# Mutations at the interface of an antibody Fv with a DUF3024 protein

The target was a DUF3024 domain-containing protein from Pseudonocardia thermophila. Its site comprised a stretch of strand, loop and short helix, together with a separate acidic loop.

Target sequence: MSMVLAEEVRRRVAQWCAAQVSGVERRHRQVGYTVRGEVVTIADRRAPRYPELSTSWTSEPLVQLRLEDPAAGRWVAYRPGAEEGTWEPAGRSGEDPVALLDDVLAATR

Starting Fv: VH: QVQLQESGPGLVKPSQTLSLTCTVSAYSITSVSLWNWIRQHPGKGLEWIGYIVENGKTAYNPSLKSRVTISRDTSKNQFSLKLSSVTAADTAVYYCARFREYPSGFSWGQGTTLTVSS VL: DIQMTQSPSSLSASVGDRVTITCRASQNIDNDLAWYQQKPGKVPKPLIYSADSLQSGVPSRFSGSGSGTDFTLTISSLQPEDVATYFCHQSYSKLFTFGAGTKLELK

Predicted structure:
């Protein structure tokens, strides 16, 4: 089973995330990703607004991609659910996870 | 989507301590956020009371600071307001609210009316 | 302590009118200003964040502008359901403050 396929997806997702935030803005905002098996989660992270109160960055989930048909290379998109840490179908799928990220986020705006 | 519900006695006598609790669901109070108390006097605007941060630190309205304590119980996913030495001037609708960073803004509880009367 | 001066305190306008409400901060607050709508008997509802960004689900007739100390909420064409009190809120300081509110009535 191909570590090359998972690594290429990770690289493309990482590049997509980096492109969402300008160089100057990166001091205070990042678009981050995590990979757990065949699940990719995208979050908007922001620096603490009042550093004397908190040093923790916020992490607001944006979208989750799941490779649900590995043989067909089909990714399915999910948006944040009503409860923290839950996900619900976004109604979008495709073979290109980066194009799917653009598609899902454009549809929510 | 965070849900917040205030609970408390409804009526408090002058000089007593007002005590309100906010029960939070669908979101953990240990997640990075500001957990606020805000009140609205009859027919008036909004007055910020204070908040507790996810790490337990607090910030209070300077005009109320000497009488205010905000605390939390993470095991019950609740945070609470105590306002000491109340007078009729403390009669208001009290809201708990989460302030989030992005998009920045409040998610409000339903509000609970507290009356200070003999 | 940052004071938020909101004007006017009340106004009446007709359906279709352009309505402008202002909020002035006692010191620079960058764009850390939000607008809220509160209908009678209801909890406040977010309209604008970061001075000029429209909250999801808010009608496009609402807009915000300004930075620094002077901020404006505009309703381009007043509708009957816009009868409410409007509040500004600053989050520049860790010590939050609200404007006193603007009561908007239909004439």
């Amino acid at each position: 089973m191909s570590m090359v396929l998972a690594e290429e997806v990770r690289r493309r997702v990482a590049q997509w995330c980096a492109a969402q935030v300008s160089g100057v803005e990166r001091r205070h905002r990042q678009v981050g990703y995590t990979v757990r098996g065949e699940v990719v989660t995208i979050a908007d992270r922001r620096a603490p607004r009042y550093p004397e109160l908190s040093t923790s960055w916020t992490s607001e989930p944006l979208v989750q991609l799941r490779l649900e048909d590995p043989a067909a290379g089909r990714w399915v998109a999910y948006r944040p659910g009503a409860e923290e840490g839950t996900w619900e179908p976004a109604g979008r799928s495709g073979e290109d996870p980066v194009a799917l990220l653009d598609d899902v986020l454009a549809a929510t705006r | 989507q965070v849900q917040l519900q205030e609970s408390g006695p409804g009526l408090v006598k002058p000089s007593q301590t007002l005590s309100l609790t906010c029960t939070v669901s669908a979101y953990s109070i240990t997640s990075v956020s500001l957990w606020n108390w805000i009140r609205q006097h009859p027919g008036k605007g909004l007055e910020w009371i204070g908040y507790i941060v996810e790490n337990g630190k607090t910030a209070y309205n300077p005009s109320l600071k000497s009488r205010v304590t905000i605390s939390r119980d993470t095991s019950k996913n609740q945070f609470s307001l105590k306002l000491s030495s109340v007078t009729a001037a403390d009669t208001a609708v009290y809201y708990c609210a989460r302030f989030r960073e992005y998009p920045s803004g409040f998610s409000w509880g339903q509000g609970t009316t507290l009356t200070v009367s003999s | 302590d940052i004071q938020m001066t909101q004007s006017p305190s009340s106004l009446s306008a007709s359906v279709g009118d352009r309505v402008t409400i202002t909020c002035r901060a006692s010191q620079n607050i960058d764009n850390d200003l939000a607008w809220y709508q509160q209908k009678p008997g209801k909890v406040p509802k977010p309209l604008i964040y970061s001075a000029d960004s429209l909250q999801s689900g808010v009608p496009s007739r609402f807009s915000g502008s300004g930075s620094g100390t002077d901020f404006t909420l505009t309703i381009s064409s007043l509708q009957p359901e816009d009868v409410a009190t409007y509040f500004c809120h600053q989050s520049y300081s860790k010590l939050f403050t609200f404007g006193a509110g603007t009561k908007l009535e239909l004439k």

Numbering is sequential along each chain and follows no antibody scheme. In the starting design, CDR-H1 lay along target E83 and E84, CDR-H2 covered target L53, and CDR-H3 reached target R46, R49, T58 and E60. The light chain met target R49, Y50, E52 and L53.

All structures and binding changes described here were computed, and none was measured. Each design was made from, and compared with, the best one so far, termed the reference.

## Heavy-chain E101Y

Introducing heavy-chain E101Y increased the predicted affinity for the target. The CDR-H3 glutamate had rested against target R49 and T58, forming a salt bridge with R49. Tyrosine gave up the bridge but extended the packing to target Y50. Light-chain S91 gained hydrogen bonding to target R49, while light-chain S93 lost its backbone bond to target Y50. Aromatic packing apparently outweighed the charge pair, and this design became the reference.

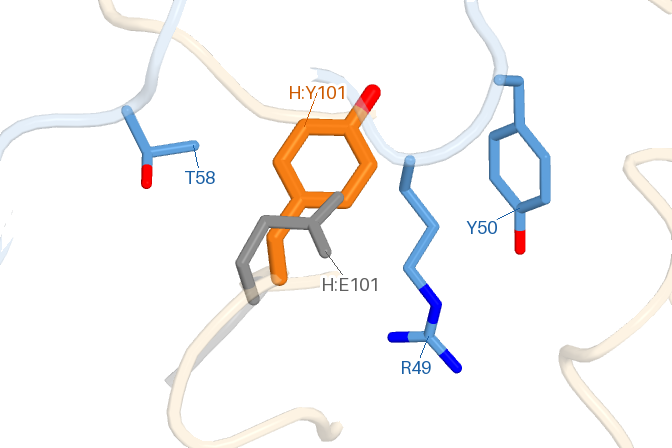
Heavy-chain E101Y, with the old side chain in gray, the new one in orange, and target R49, Y50 and T58 in blue. Throughout, dashed lines are the polar contacts of just the one model drawn; the text goes by what most predictions agree on, which may be fewer bonds.

## Heavy-chain Y27I and E54D

With heavy-chain Y27I and E54D, the predicted affinity fell. Y27 in CDR-H1 had lain against target E84, and E54 in CDR-H2 had hydrogen-bonded to target S54; neither replacement held a persistent contact. Heavy-chain Q1 and A26 also lost their hold on target A82, E83 and E84. Either mutation could have been responsible, and both were discarded.

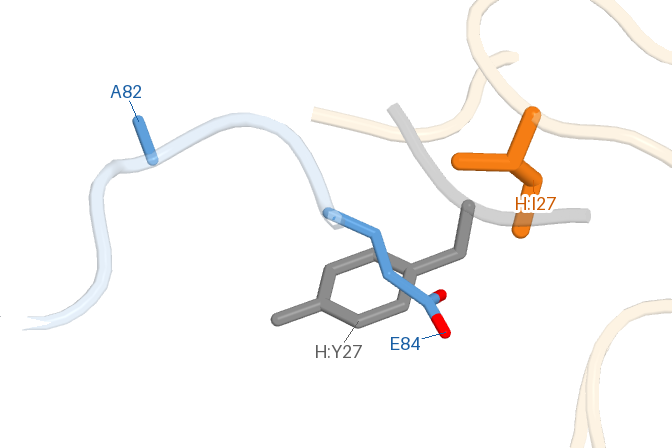
Heavy-chain Y27I beside target A82 and E84.

## Light-chain S91A

Light-chain S91A left the Fv an about equally good binder in the prediction. Alanine kept the backbone hydrogen bond from CDR-L3 to target Y50 but lost the bonds to target R49, which therefore seemed to contribute little. Serine was retained.

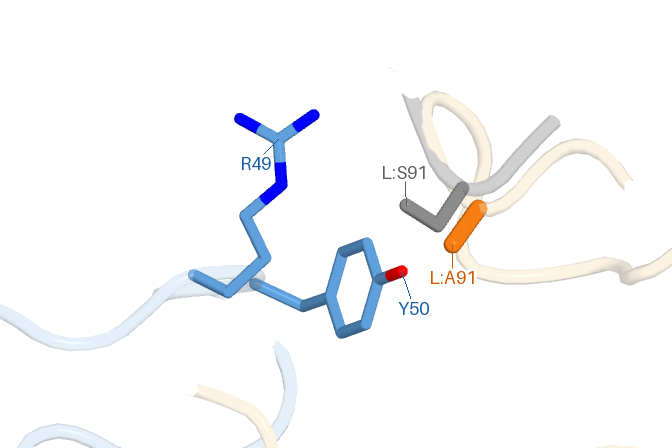
Light-chain S91A with target R49 and Y50.

## Heavy-chain A26L

Following heavy-chain A26L, the target was predicted to be bound better than by the reference. Both residues packed against target E83 and made a backbone hydrogen bond to target E84, so the contacts did not explain the gain. Leucine may have covered more of the aliphatic portion of E83. The mutation was carried forward.

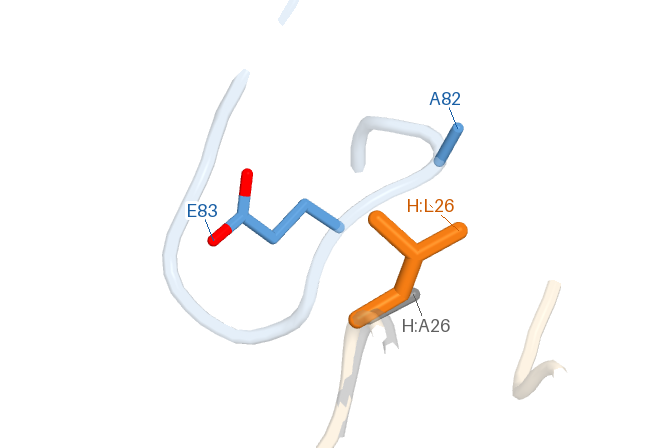
Heavy-chain A26L next to target A82 and E83.

## Light-chain Y92V

Predicted binding with light-chain Y92V held about level. The CDR-L3 tyrosine had only grazed target R49 and Y50, and valine grazed Y50 alone. The ring appeared dispensable at this peripheral position, and the reference was unchanged.

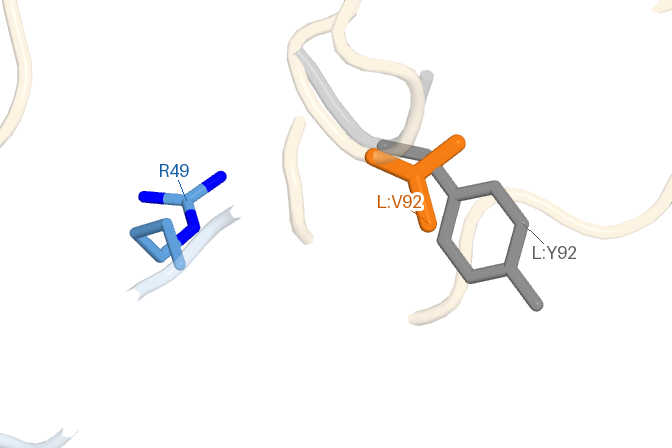
Light-chain Y92V near target R49.

## Heavy-chain L26D and light-chain D32P

Introducing heavy-chain L26D and light-chain D32P decreased the computed affinity. Heavy-chain D26 placed a negative charge beside target E83, losing the packing there and the backbone bond to target E84. In CDR-L1, proline removed the salt bridge to target R49. Both changes plausibly spoiled the charge match, although their effects were not separated. Neither was kept.

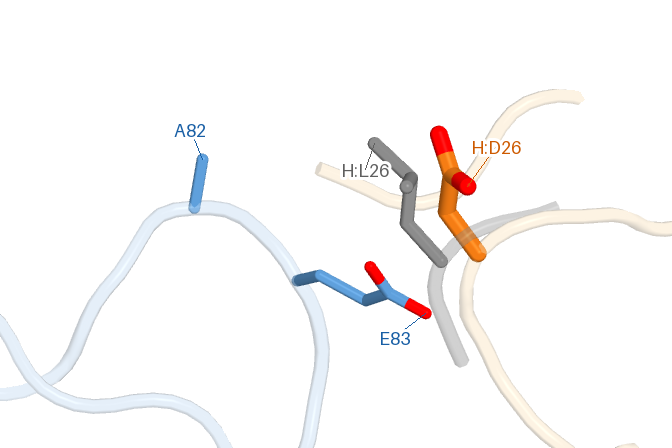
Heavy-chain L26D next to target A82 and E83.

## Heavy-chain R100S and Y102G

With heavy-chain R100S and Y102G, the modelled affinity dropped. Position 100 only brushed target E60 before and after, whereas glycine gave up the packing of Y102 against target R46 and T58. Heavy-chain Y101 also lost its packing on target Y50. New contacts from heavy-chain V32 and K57 did not compensate. The missing ring was the likelier cause, and the pair was set aside.

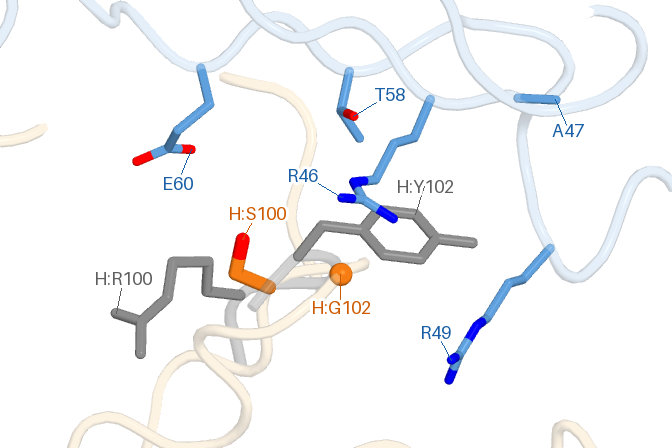
Heavy-chain Y102G and R100S among target R46, R49, T58 and E60.

## Heavy-chain V32R

Heavy-chain V32R left the Fv a weaker predicted binder. Arginine preserved the CDR-H1 packing against target T58 and added a hydrogen bond to the backbone of target W57, while heavy-chain E54 lost its bond to target S54. This exchange did not clearly explain the decline; a long, charged side chain may have been costly to accommodate. Valine stayed.

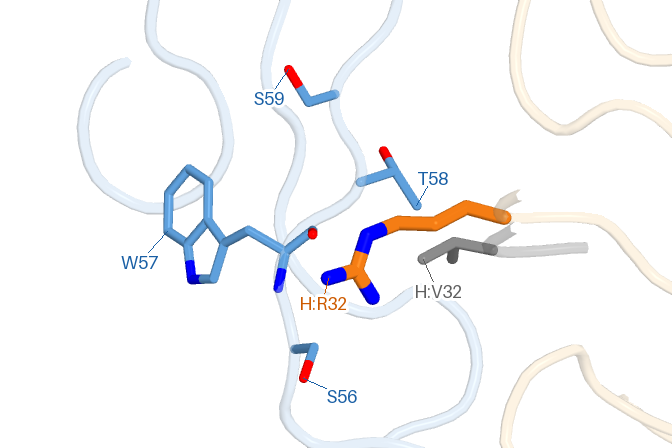
Heavy-chain V32R alongside target S56, W57, T58 and S59.

## Heavy-chain F99L and Y102D

Following heavy-chain F99L and Y102D, the target was expected to be bound less well than by the reference. Position 99 lost a marginal contact with target R49. Aspartate at 102 replaced packing against target R46 and T58 with a like charge near target E60. That probably outweighed a new salt bridge from heavy-chain R100 to E60, though neither mutation was tested alone. Both were dropped.

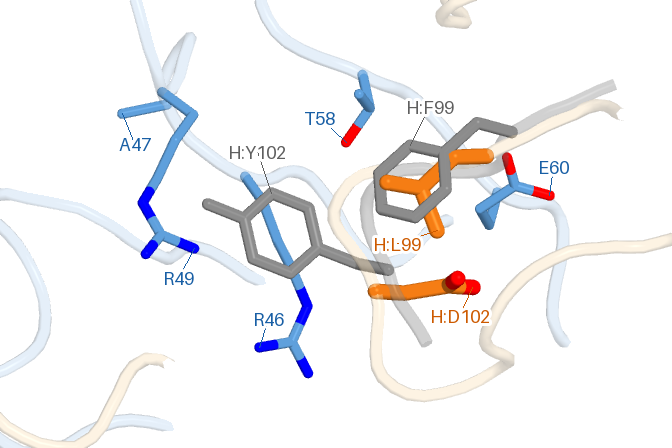
Heavy-chain Y102D and F99L among target R46, R49, T58 and E60.

## Heavy-chain Y27G

Computed binding with heavy-chain Y27G remained about the same. Glycine scarcely reached target E84, and heavy-chain S28 lost its backbone bond to that residue. However, heavy-chain R98 and R100 gained salt bridges to target E84 and E60, respectively, possibly offsetting the losses. The reference kept tyrosine.

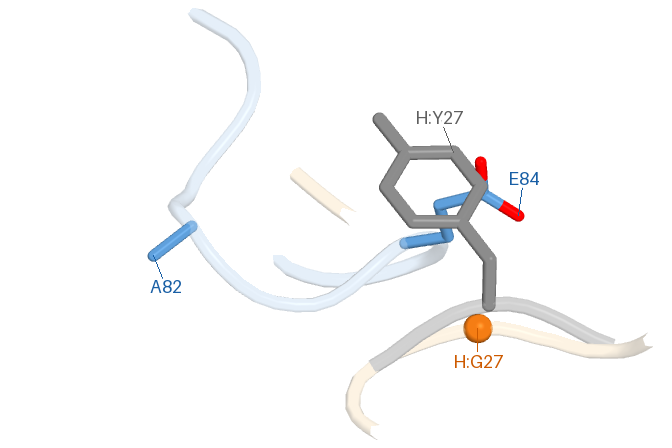
Heavy-chain Y27G beside target A82 and E84.

## Heavy-chain S28R and light-chain K94H

Introducing heavy-chain S28R and light-chain K94H left the predicted affinity essentially unchanged. Heavy-chain position 28 bonded to target E84 through its backbone, which arginine could also supply. Light-chain H94 packed against target Y50, E52 and L53 as lysine had, and added a hydrogen bond to E52. Neither mutation was adopted.

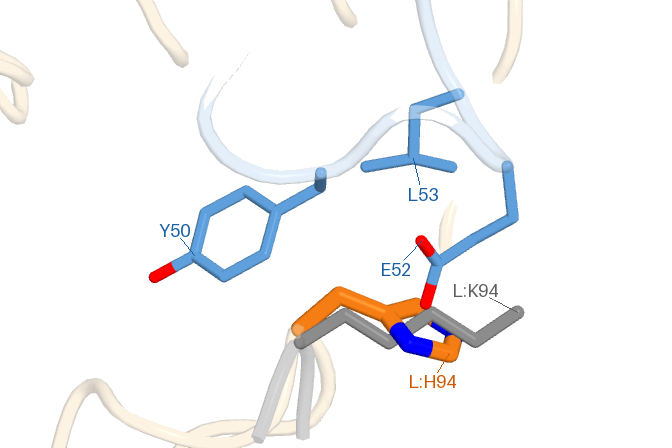
Light-chain K94H with target Y50, E52 and L53.

## Heavy-chain L26A and light-chain K94R

With heavy-chain L26A and light-chain K94R, the computed affinity declined. Both positions kept their contacts, and salt bridges appeared from light-chain R94 to target E52 and from heavy-chain R100 to target E60. The contacts thus offered no explanation, but L26A reversed an earlier gain and was the more probable cause. The reference stood.

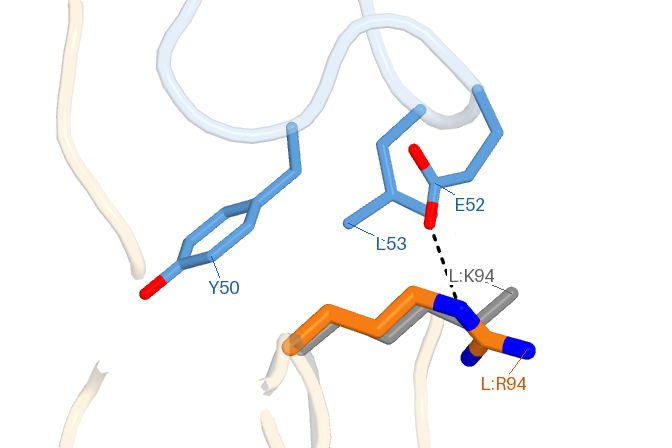
Light-chain K94R with target Y50, E52 and L53.

## Heavy-chain S33H and A59V

Heavy-chain S33H and A59V made the Fv a stronger predicted binder. Neither original residue had touched the target consistently. V59 in CDR-H2 now packed against target L53, a natural hydrophobic partner, and H33 in CDR-H1 just reached target E60. Heavy-chain V32 gained packing on target S56, while heavy-chain L34 lost its packing on target Y50. The gain could not be assigned to either mutation, and both entered the reference.

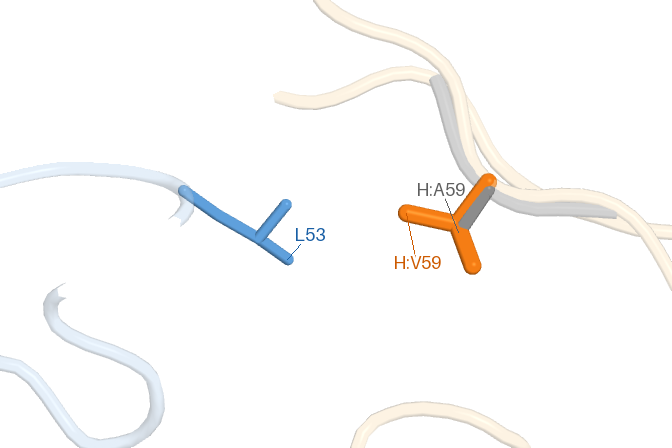
Heavy-chain A59V beside target L53.

## Heavy-chain V32H

Following heavy-chain V32H, the target was predicted to be bound about as well as by the reference. Histidine stayed against target T58 and exchanged packing on target S56 for a hydrogen bond to the backbone of target S59. Heavy-chain Y27 and H33 gained bonds to target E60, and heavy-chain L26 reached target A82, but heavy-chain E54 lost its bond to target S54. The new polar contacts may only have repaid the cost of displacing water. The reference was unchanged.

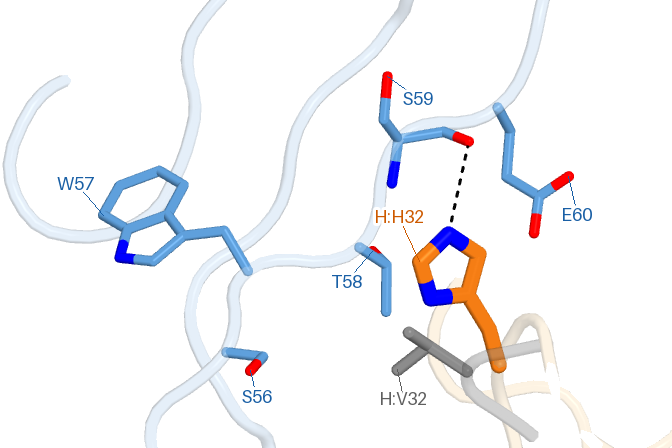
Heavy-chain V32H along target S56 to E60.

## Heavy-chain V32H and L34Y

Predicted binding with heavy-chain V32H and L34Y improved. L34 had only skimmed target Y50, whereas Y34 packed against it. The hydrogen-bond changes seen with V32H alone recurred, heavy-chain V53 shifted from target L53 to T55, and heavy-chain Y101 lost its packing on target Y50. Because V32H alone had been neutral, the gain pointed to the larger aromatic side chain at 34, possibly in cooperation with H32. Both mutations were carried forward.

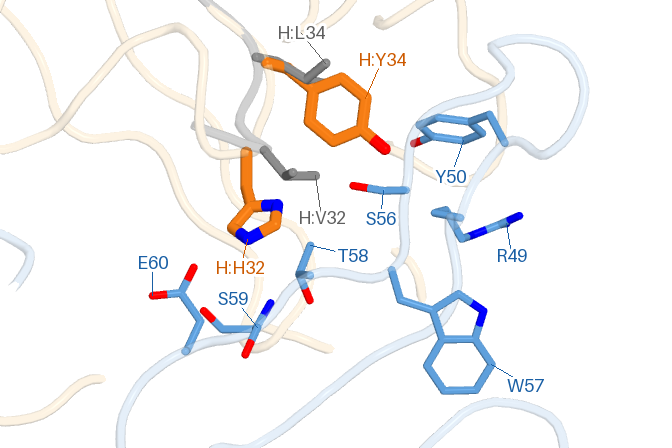
Heavy-chain V32H and L34Y with target R49, Y50 and S56 to E60.

## Heavy-chain H33G

Introducing heavy-chain H33G lowered the modelled affinity. Glycine removed the hydrogen bond to target E60, and heavy-chain Y27, H32 and E54 lost their bonds to target E60, S59 and S56, respectively. The histidine appeared to support a wider polar network, although glycine may also have loosened the loop. H33 was retained.

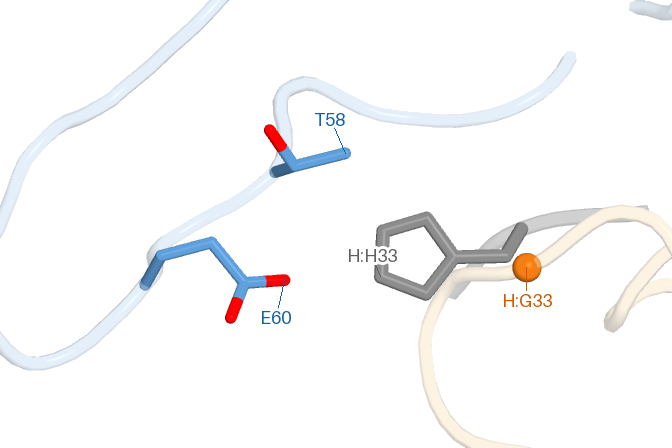
Heavy-chain H33G near target T58 and E60.

## Heavy-chain S31K

With heavy-chain S31K, the predicted affinity stayed about where it was. Serine had hydrogen-bonded to target E84; lysine packed against it and formed salt bridges with target E60 and E84. Heavy-chain Y27 also gained packing on E60. Desolvating and ordering the flexible lysine may have cancelled the benefit, and serine was kept.

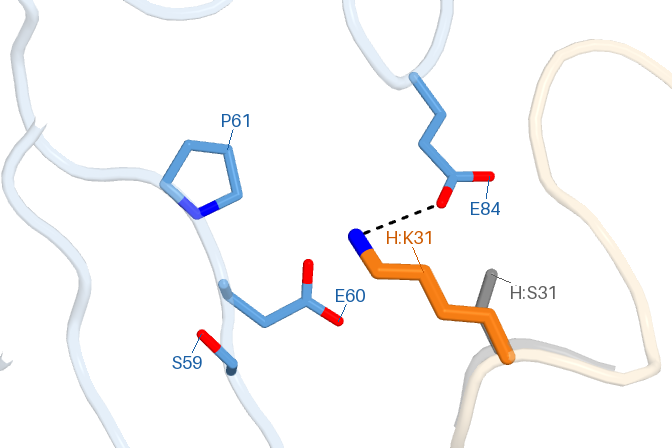
Heavy-chain S31K among target S59, E60, P61 and E84.

## The final design and what the predictions favored

The best design carried heavy-chain A26L, V32H, S33H, L34Y, A59V and E101Y, with the light chain unchanged. It was predicted to bind far better than the starting Fv, and its interface was modelled with confidence.

Final Fv: VH: QVQLQESGPGLVKPSQTLSLTCTVSLYSITSHHYWNWIRQHPGKGLEWIGYIVENGKTVYNPSLKSRVTISRDTSKNQFSLKLSSVTAADTAVYYCARFRYYPSGFSWGQGTTLTVSS VL: DIQMTQSPSSLSASVGDRVTITCRASQNIDNDLAWYQQKPGKVPKPLIYSADSLQSGVPSRFSGSGSGTDFTLTISSLQPEDVATYFCHQSYSKLFTFGAGTKLELK

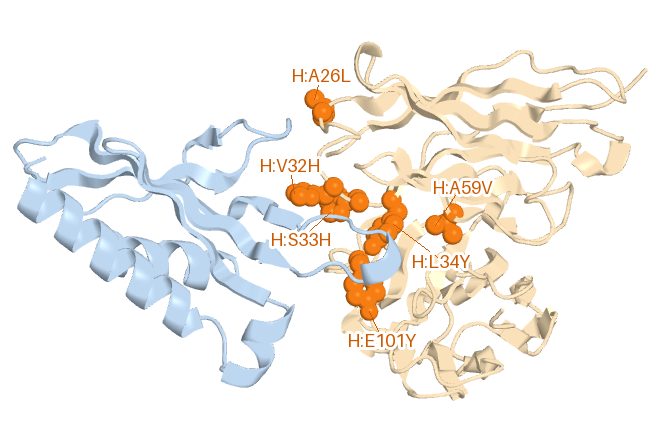
The final complex, with the target in pale blue, the Fv in pale orange and the mutated side chains as orange spheres.

The predictions favored aromatic packing around target R46, R49 and Y50, supplied by tyrosines at heavy-chain 102, 101 and 34. They also favored leucine at heavy-chain 26 against target E83 and, as a pair, valine at heavy-chain 59 against target L53 with histidine at heavy-chain 33 facing target E60. Heavy-chain 32 accepted valine or histidine against target T58. Light-chain D32 and K94 complemented the charges of target R49 and E52, whereas light-chain 91 and 92 tolerated smaller side chains.

The predictions disfavored arginine at heavy-chain 32 and glycine at heavy-chain 33. Designs that removed the ring at heavy-chain 102 or placed aspartate near target E60 or E83 also fared worse, as did heavy-chain Y27I with E54D, although all of these involved paired mutations. Extra salt bridges did not by themselves improve predicted binding, so even on this charged surface the better prospect was close packing that preserved the hydrogen bonds around target E60.